# Interface mutations in a minibinder against the ribonuclease P protein

The target is the protein component of bacterial ribonuclease P, the enzyme that trims the 5′ ends of precursor tRNAs. The site combines exposed hydrophobic side chains on a sheet and an adjacent helix with a border rich in lysine and arginine.

Target sequence: MVPAQNRLKGAKEIKLLFEKGRGAFGILCGIKYRKNNLKISRFAFVVGLKVSKSAVKRNTAKRRLREAVRKHIKETKPGLDVAIIAKQAIIEAKFDQIEKDVVGLFKKIGLL

Starting binder, 69 residues in four helices: MTVEEHIRRLLRNGGLEYMFEIRGQHSEAYFKWLGREVKKVRPELSDDEAREAAAEIHVAYVMEAAEDD

The two are predicted to dock like this:
Amino acid sequence: MVPAQNRLKGAKEIKLLFEKGRGAFGILCGIKYRKNNLKISRFAFVVGLKVSKSAVKRNTAKRRLREAVRKHIKETKPGLDVAIIAKQAIIEAKFDQIEKDVVGLFKKIGLL
Amino acid sequence: MTVEEHIRRLLRNGGLEYMFEIRGQHSEAYFKWLGREVKKVRPELSDDEAREAAAEIHVAYVMEAAEDD
């Protein structure tokens, strides 16, 4: 579980993130990120219908992404709003591969 | 077909993920593309009007895709 304070939920903030944020991509997911004015970083976990038509599989992918971030959240730097967008390849990936991709992206953008 | 129906079809068929394939670092290109798709349905809209309509639909889709079903 990502702590509630670290969840990005606002429509205005999400709009700004996609309109003004920077992007990076990995093998299993991509990210959009933007500076915020907070002492924490916030995360949204996006799994679209292209990834799977199965709601069960999409919810599983979201849960695995949330777990990967939760394991590292104490080491993350503050001050970023982040959307993690799954690619279709995530469905068949092992958890360790997902974690490696997320950590690699976080290092790339300076969050870890 | 409405603007909303058209744009949502693009997004659920991979349009969201497309953002990372050719213009992932340049959000302007992604929303310009979606704006052009809006104008296919409503050609009377200005470029700015079409991009804003696309952005609102995009945000709604992203919020839905971020929620657990």

All structures are computed, and each mutation's effect is inferred from the predicted interface rather than measured. Each step mutates the reference, the best binder so far, and is carried forward only where stated. Residues belong to the binder unless assigned to the target.

## The hydrophobic face and its charged border

Step 1 changes Met63, which rests on target Ala11 from helix 4, to Phe. The predicted effect on binding is unfavorable. The ring lies against target Ile14 instead, suggesting that flexible methionine fits this edge better.

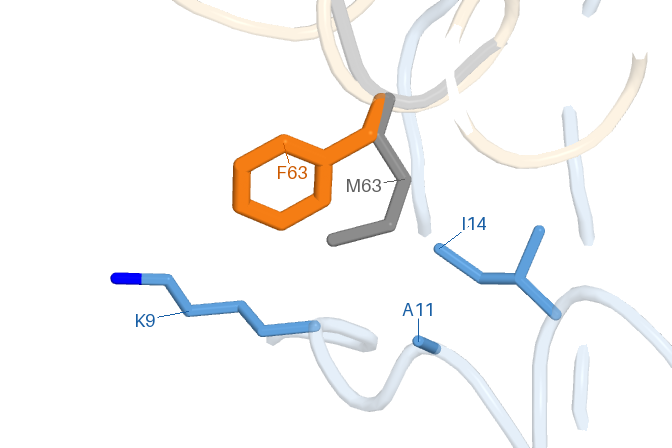
Met63 to Phe, with the old side chain gray, the new one orange, and target Lys9, Ala11 and Ile14 blue. In every panel, a dashed line is a polar contact in that particular model; the text follows the consensus of the predictions, so the two can differ.

Step 2 combines Phe31 to His with Tyr61 to Asp. Phe31 contacts target Phe18 and Glu19, while Tyr61 hydrogen-bonds to the backbone of target Leu49. For predicted binding, the pair is strongly detrimental. His31 bonds to the backbone of target Phe18, but Asp61, probably too short, finds no stable partner, and Leu16 leaves target Ile85. Either mutation could be responsible.

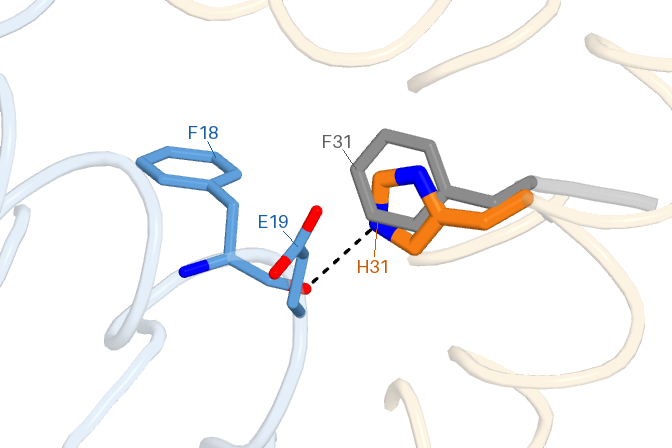
Phe31 to His beside target Phe18 and Glu19.

Step 3 changes Leu16, which meets target Ile85 from helix 2, to Phe. With this installed, the design is expected to be an inferior binder. The ring also reaches target Phe18 and Val46, but Arg12 and Tyr61 lose their hydrogen bonds to the target backbone at Lys50 and Leu49. Added bulk may displace the binder from that loop.

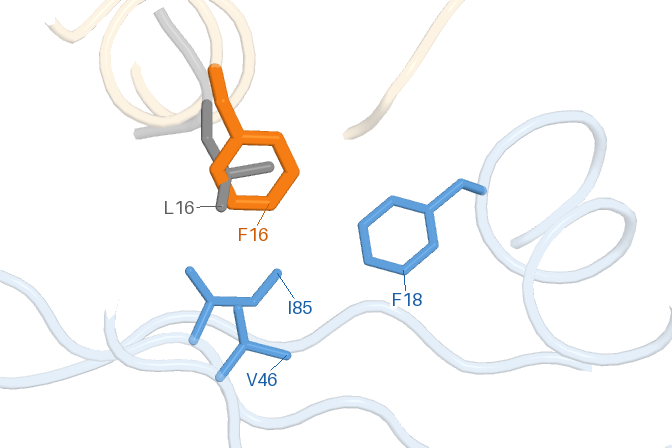
Leu16 to Phe among target Phe18, Val46 and Ile85.

Step 4 changes Asp68, a tail residue that touches target Asn59 and pairs with target Arg66, to Tyr. The variant shows no appreciable gain or loss in predicted binding. Tyrosine lies against both residues and hydrogen-bonds to the arginine, plausibly compensating for the salt bridge.

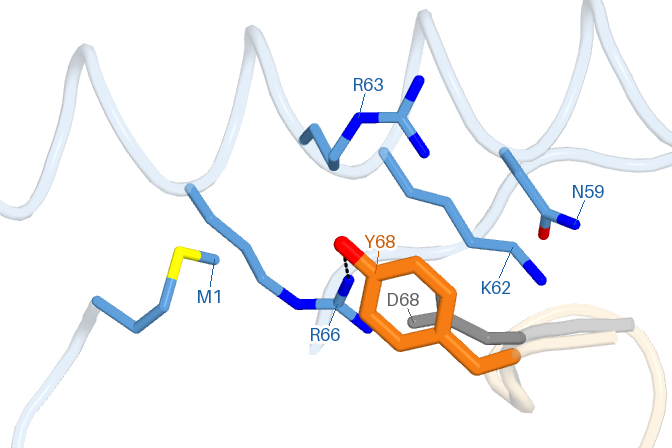
Asp68 to Tyr near target Asn59, Lys62 and Arg66.

Step 5 combines Leu16 to Tyr, beside target Ile85, with Glu56 to Leu, at a salt bridge to target Lys15. The computed outcome for engagement is a loss. Tyr16 adds contact with target Val46, and Leu56 touches the lysine without pairing charges. The same two loop hydrogen bonds disappear as in step 3, again suggesting that a ring crowds position 16.

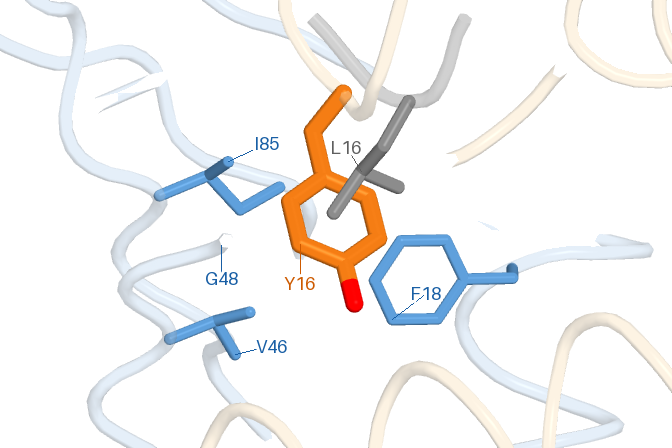
Leu16 to Tyr with target Phe18, Val46, Gly48 and Ile85.

Step 6 changes Ala66, which only grazes target Phe45, Val46 and Lys62, to Ser. For modelled binding, this is essentially inconsequential. Serine makes the same faint contacts, its hydroxyl apparently adding little.

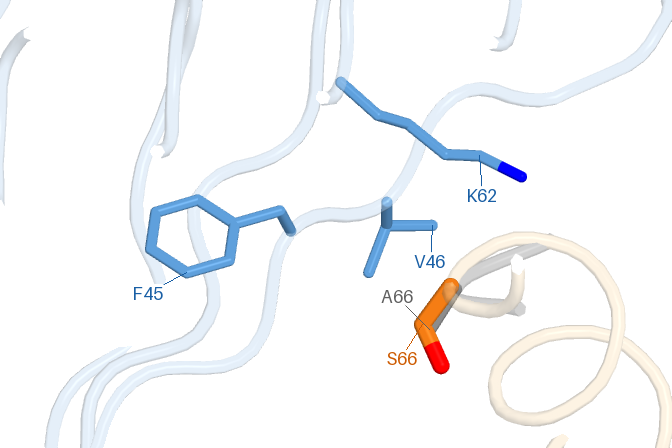
Ala66 to Ser near target Phe45, Val46 and Lys62.

Step 7 combines Leu16 to Tyr, Glu52 to Tyr, Glu56 to Leu and Val62 to Leu. Leu16 contacts target Ile85, both glutamates pair with target Lys15, and Val62 sits among target Ile14, Phe18 and Val46. The predicted effect is strongly unfavorable. The binder cannot be placed reliably, so crowding and lost charge pairing remain conjectures.

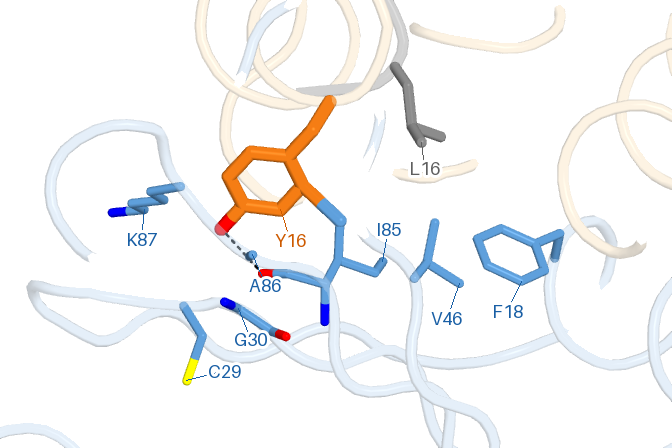
Leu16 to Tyr with target Phe18, Gly30, Val46 and Ile85.

Step 8 pairs Val59 to Asp with Asp69 to Ser. Val59 rests on target Ala11 and Lys15, while terminal Asp69 engages target Ala55, Arg58 and Asn59. For predicted binding, the pair is highly detrimental. Asp59 pairs with target Lys15 in place of Glu52 but approaches target Glu19, and Ser69 gives up the salt bridge to target Arg58. Repulsion and a looser tail may both contribute.

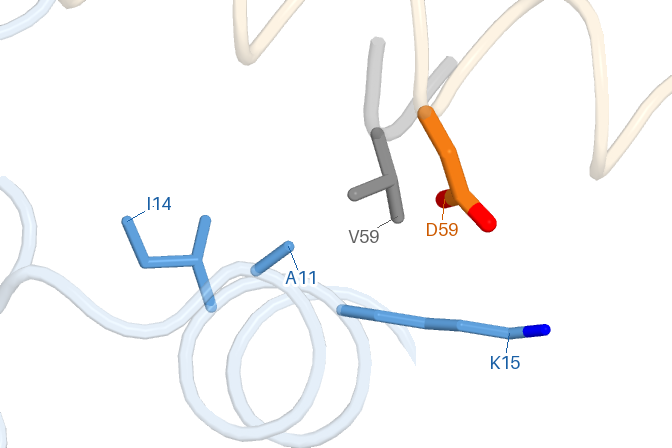
Val59 to Asp beside target Ala11, Ile14 and Lys15.

Step 9 combines Ala65 to Glu with Asp68 to Ala. The Ala65 backbone hydrogen-bonds to target Val47 and Lys62, and Asp68 pairs with target Arg66. With both installed, the design is expected to be a far inferior binder. Glu65 contacts target Val46 but loses the bond to target Val47, and Tyr61 loses its loop bond. Since Asp69 takes over the arginine, crowding at position 65 is a plausible, though unisolated, cause.

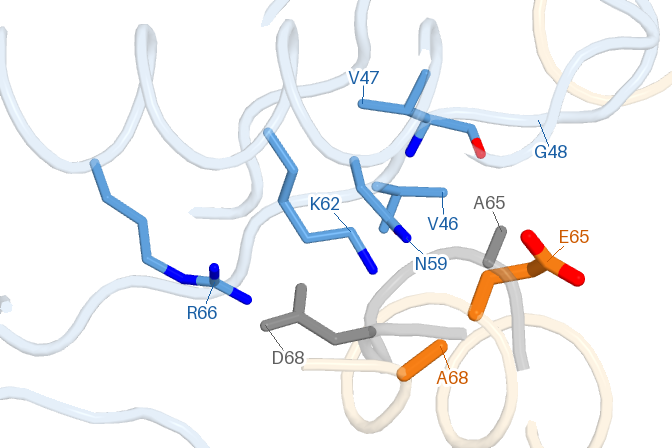
Ala65 to Glu and Asp68 to Ala with target Val46, Val47, Lys62 and Arg66.

Step 10 introduces Leu16 to Asn, Glu52 to Gln, Glu64 to Pro and Ala66 to Val. The first two residues engage target Ile85 and Lys15, respectively, while the others brush target Lys62. The variant is dropped, with much worse predicted binding. No dependable pose emerges; proline may distort helix 4, and asparagine removes hydrophobic surface.

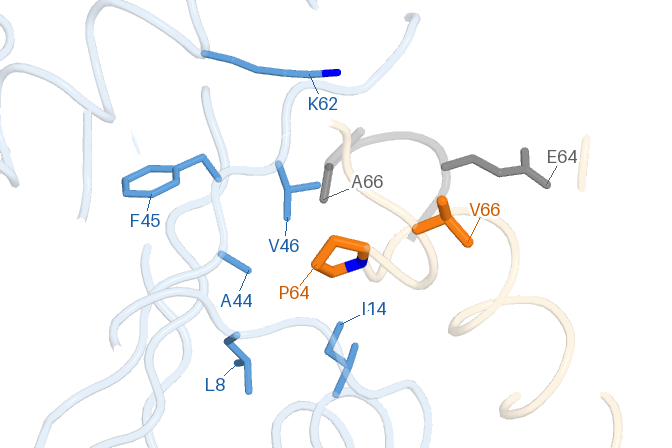
Ala66 to Val and Glu64 to Pro, overlaid on the reference pose near target Phe45, Val46 and Lys62.

## The target's Leu49 loop and aromatic patches

Step 11 combines Arg12 to Glu with Tyr18 to Arg. Arg12, in helix 1, contacts target Leu49 and shares a backbone hydrogen bond with target Lys50; Tyr18 has no persistent partner. The computed outcome for engagement is an improvement, and both mutations enter the reference. The contacts are unchanged and do not explain it, although glutamate may suit the nearby lysine better.

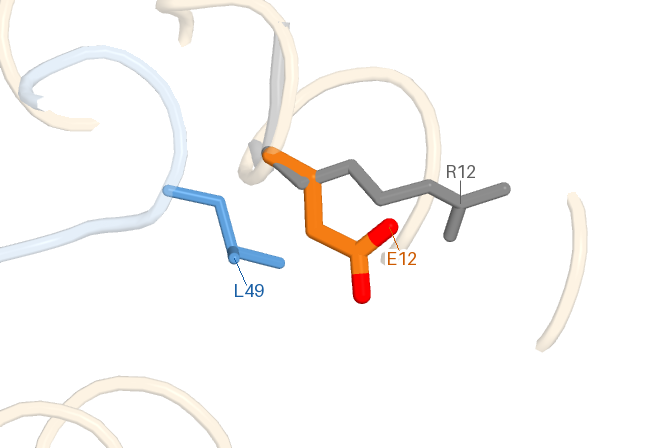
Arg12 to Glu beside target Leu49.

Step 12 introduces Leu16 to Glu, Phe20 to Asp, Glu21 to Arg and Val62 to Leu. Leu16 and Val62 occupy the hydrophobic face, Phe20 spans target Phe25, Gly30, Ile31, Lys32 and Ile85, and Glu21 skims target Phe25. For modelled binding, the set is very harmful. No reliable placement results, perhaps because two carboxylates now face largely nonpolar surface.

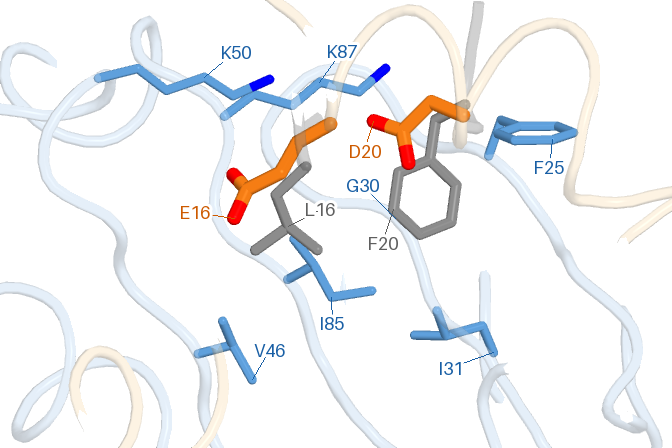
Phe20 to Asp and Leu16 to Glu with target Phe25, Ile31, Val46 and Ile85.

Step 13 changes His58, which meets target Phe18 from helix 4, to Phe. The predicted effect is favorable, and the mutation joins the reference. Phe58 keeps the same partner, although Val62 loses contact with target Ile14. A less polar ring probably complements the target's phenylalanine better.

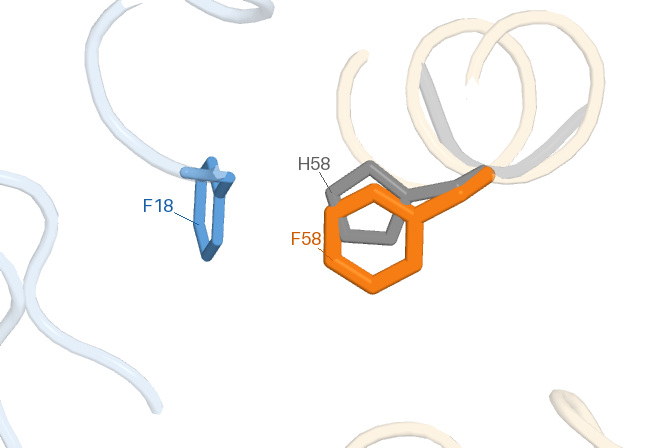
His58 to Phe beside target Phe18.

## The binder's central loop and neighboring helices

Step 14 changes His26, a loop residue without lasting target contact, to Asp. For predicted binding, the mutation is about neutral. Aspartate also finds no partner, consistent with a position outside the interface.

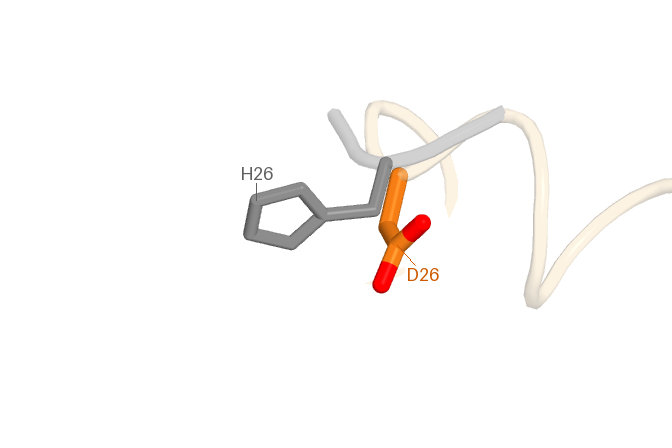
His26 to Asp, with no target residue near enough to draw.

Step 15 changes Gln25, which leans on target Phe25, to Gly. With glycine installed, the design is expected to be a roughly equivalent binder. A new backbone hydrogen bond to target Lys32 may offset the lost packing.

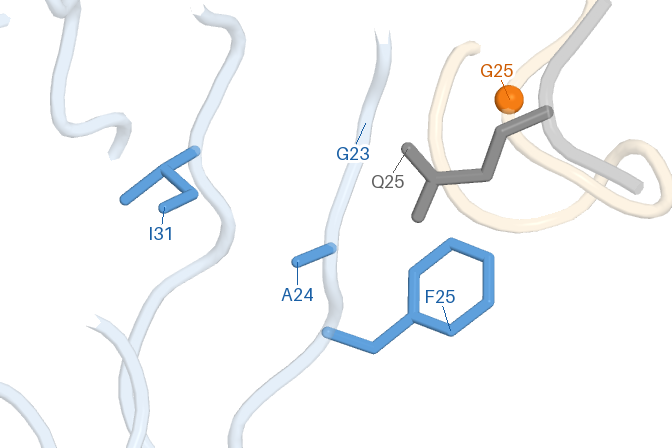
Gln25 to Gly near target Gly23, Ala24, Phe25 and Ile31.

Step 16 combines Glu17 to Asn with Met19 to Trp in helix 2. Glu17 contacts target Lys50, and Met19 contacts target Phe18 and Lys32. The variant is dropped, as it is predicted to bind far worse. Trp19 keeps both partners and bonds to the backbone of target Phe18, but Asn17 scarcely reaches the target, and Glu12 and Tyr61 lose their loop hydrogen bonds. Bulk, lost negative charge or both may unseat the binder.

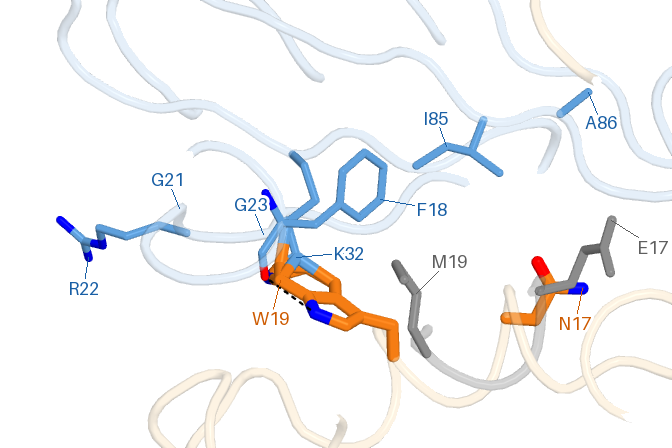
Met19 to Trp and Glu17 to Asn with target Phe18, Lys32, Ile85 and Ala86.

Step 17 introduces Gly15 to Ala, Arg23 to Lys, Gln25 to Gly and Val38 to Ala. Only Gln25 has a steady partner, target Phe25. The computed outcome for engagement is an improvement, and all four enter the reference. None of the new residues steadily touches the target, but Phe20 gains target Gly23, and Arg51 forms a salt bridge with target Glu19. The benefit is probably indirect, perhaps through alanine stabilizing helix 2; Gly25 alone makes little difference in step 15.

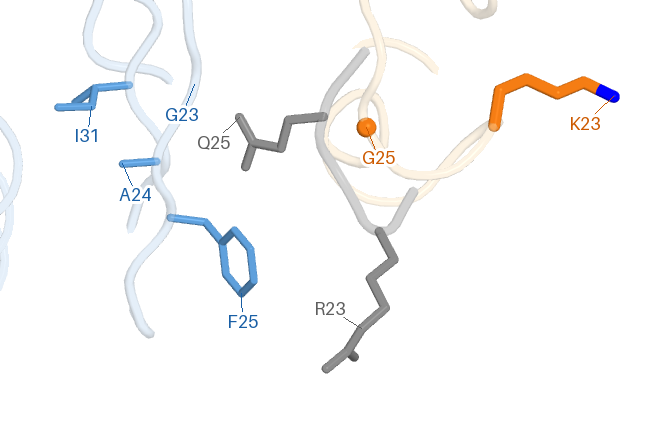
Gln25 to Gly and Arg23 to Lys near target Gly23, Ala24, Phe25 and Ile31.

## Helical contacts across the site

Step 18 makes two reversions, Glu12 to Arg at the target's Leu49 loop and Phe58 to His against target Phe18. For modelled binding, the pair is very harmful. Both keep their packing partners, but the backbone bond to target Lys50 and the Arg51 salt bridge disappear. This supports Glu12 and Phe58 jointly without separating their contributions.

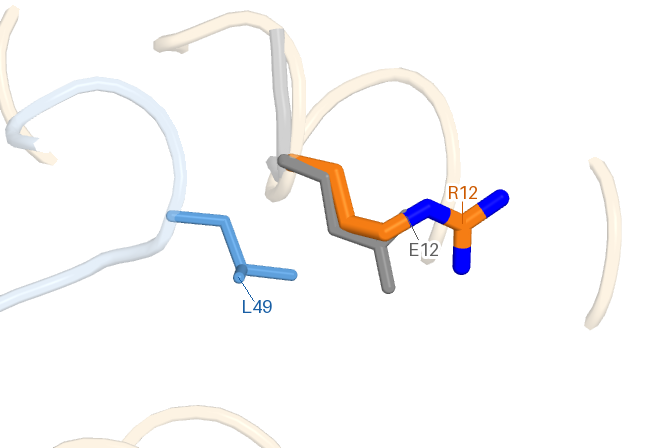
Glu12 to Arg beside target Leu49.

Step 19 combines Phe20 to His, at the broad contact with the target sheet, and Val59 to Asp, beside target Ala11 and Lys15. The predicted effect is unfavorable. His20 retains only target Phe25, while Asp59 approaches target Glu19 and Phe31 leaves target Phe18, both as in step 8. Reduced packing and repulsion are likely contributors.

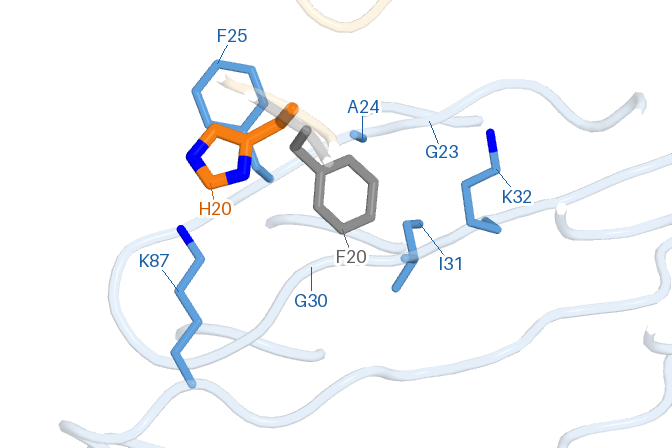
Phe20 to His among target Gly23, Phe25, Gly30, Ile31 and Lys32.

## The interface as a whole

The best design is the reference from step 17, with a confidently modelled interface and far better predicted binding than the start. It carries Arg12 to Glu, Gly15 to Ala, Tyr18 to Arg, Arg23 to Lys, Gln25 to Gly, Val38 to Ala and His58 to Phe.

Final sequence: MTVEEHIRRLLENGALERMFEIKGGHSEAYFKWLGREAKKVRPELSDDEAREAAAEIFVAYVMEAAEDD

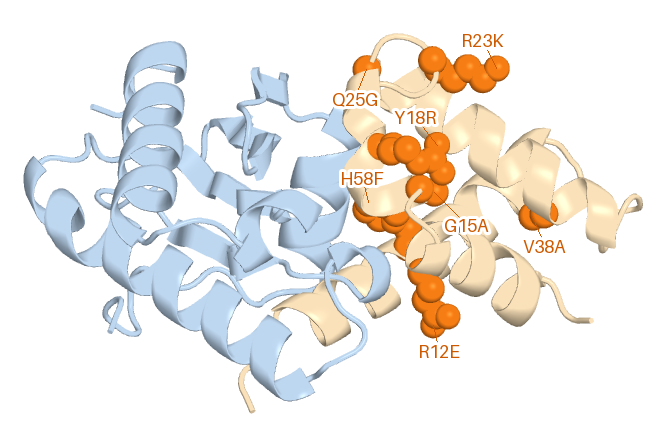
The final complex, with the target pale blue, the binder pale orange and side chains that differ from the start as orange spheres.

The predictions favor a closely fitted hydrophobic center: phenylalanine at binder position 20 on the sheet and at 31 and 58 against target Phe18, supported by aliphatic Leu16, Met19, Val59, Val62 and Met63. They also favor preserving hydrogen bonds from Glu12, Tyr61 and small Ala65 to the target backbone at Lys50, Leu49 and Val47. At the border, Arg51, Glu52 and Asp68 complement target Glu19, Lys15 and Arg66, although position 68 also accepts tyrosine.

Many of these preferences rest on combined mutations. With that caveat, the predictions argue against rings at 16 or 63, polar replacements at 16 or 20, aspartate at 59, and bulk that gains local contacts at the expense of hydrogen bonds to the target loop.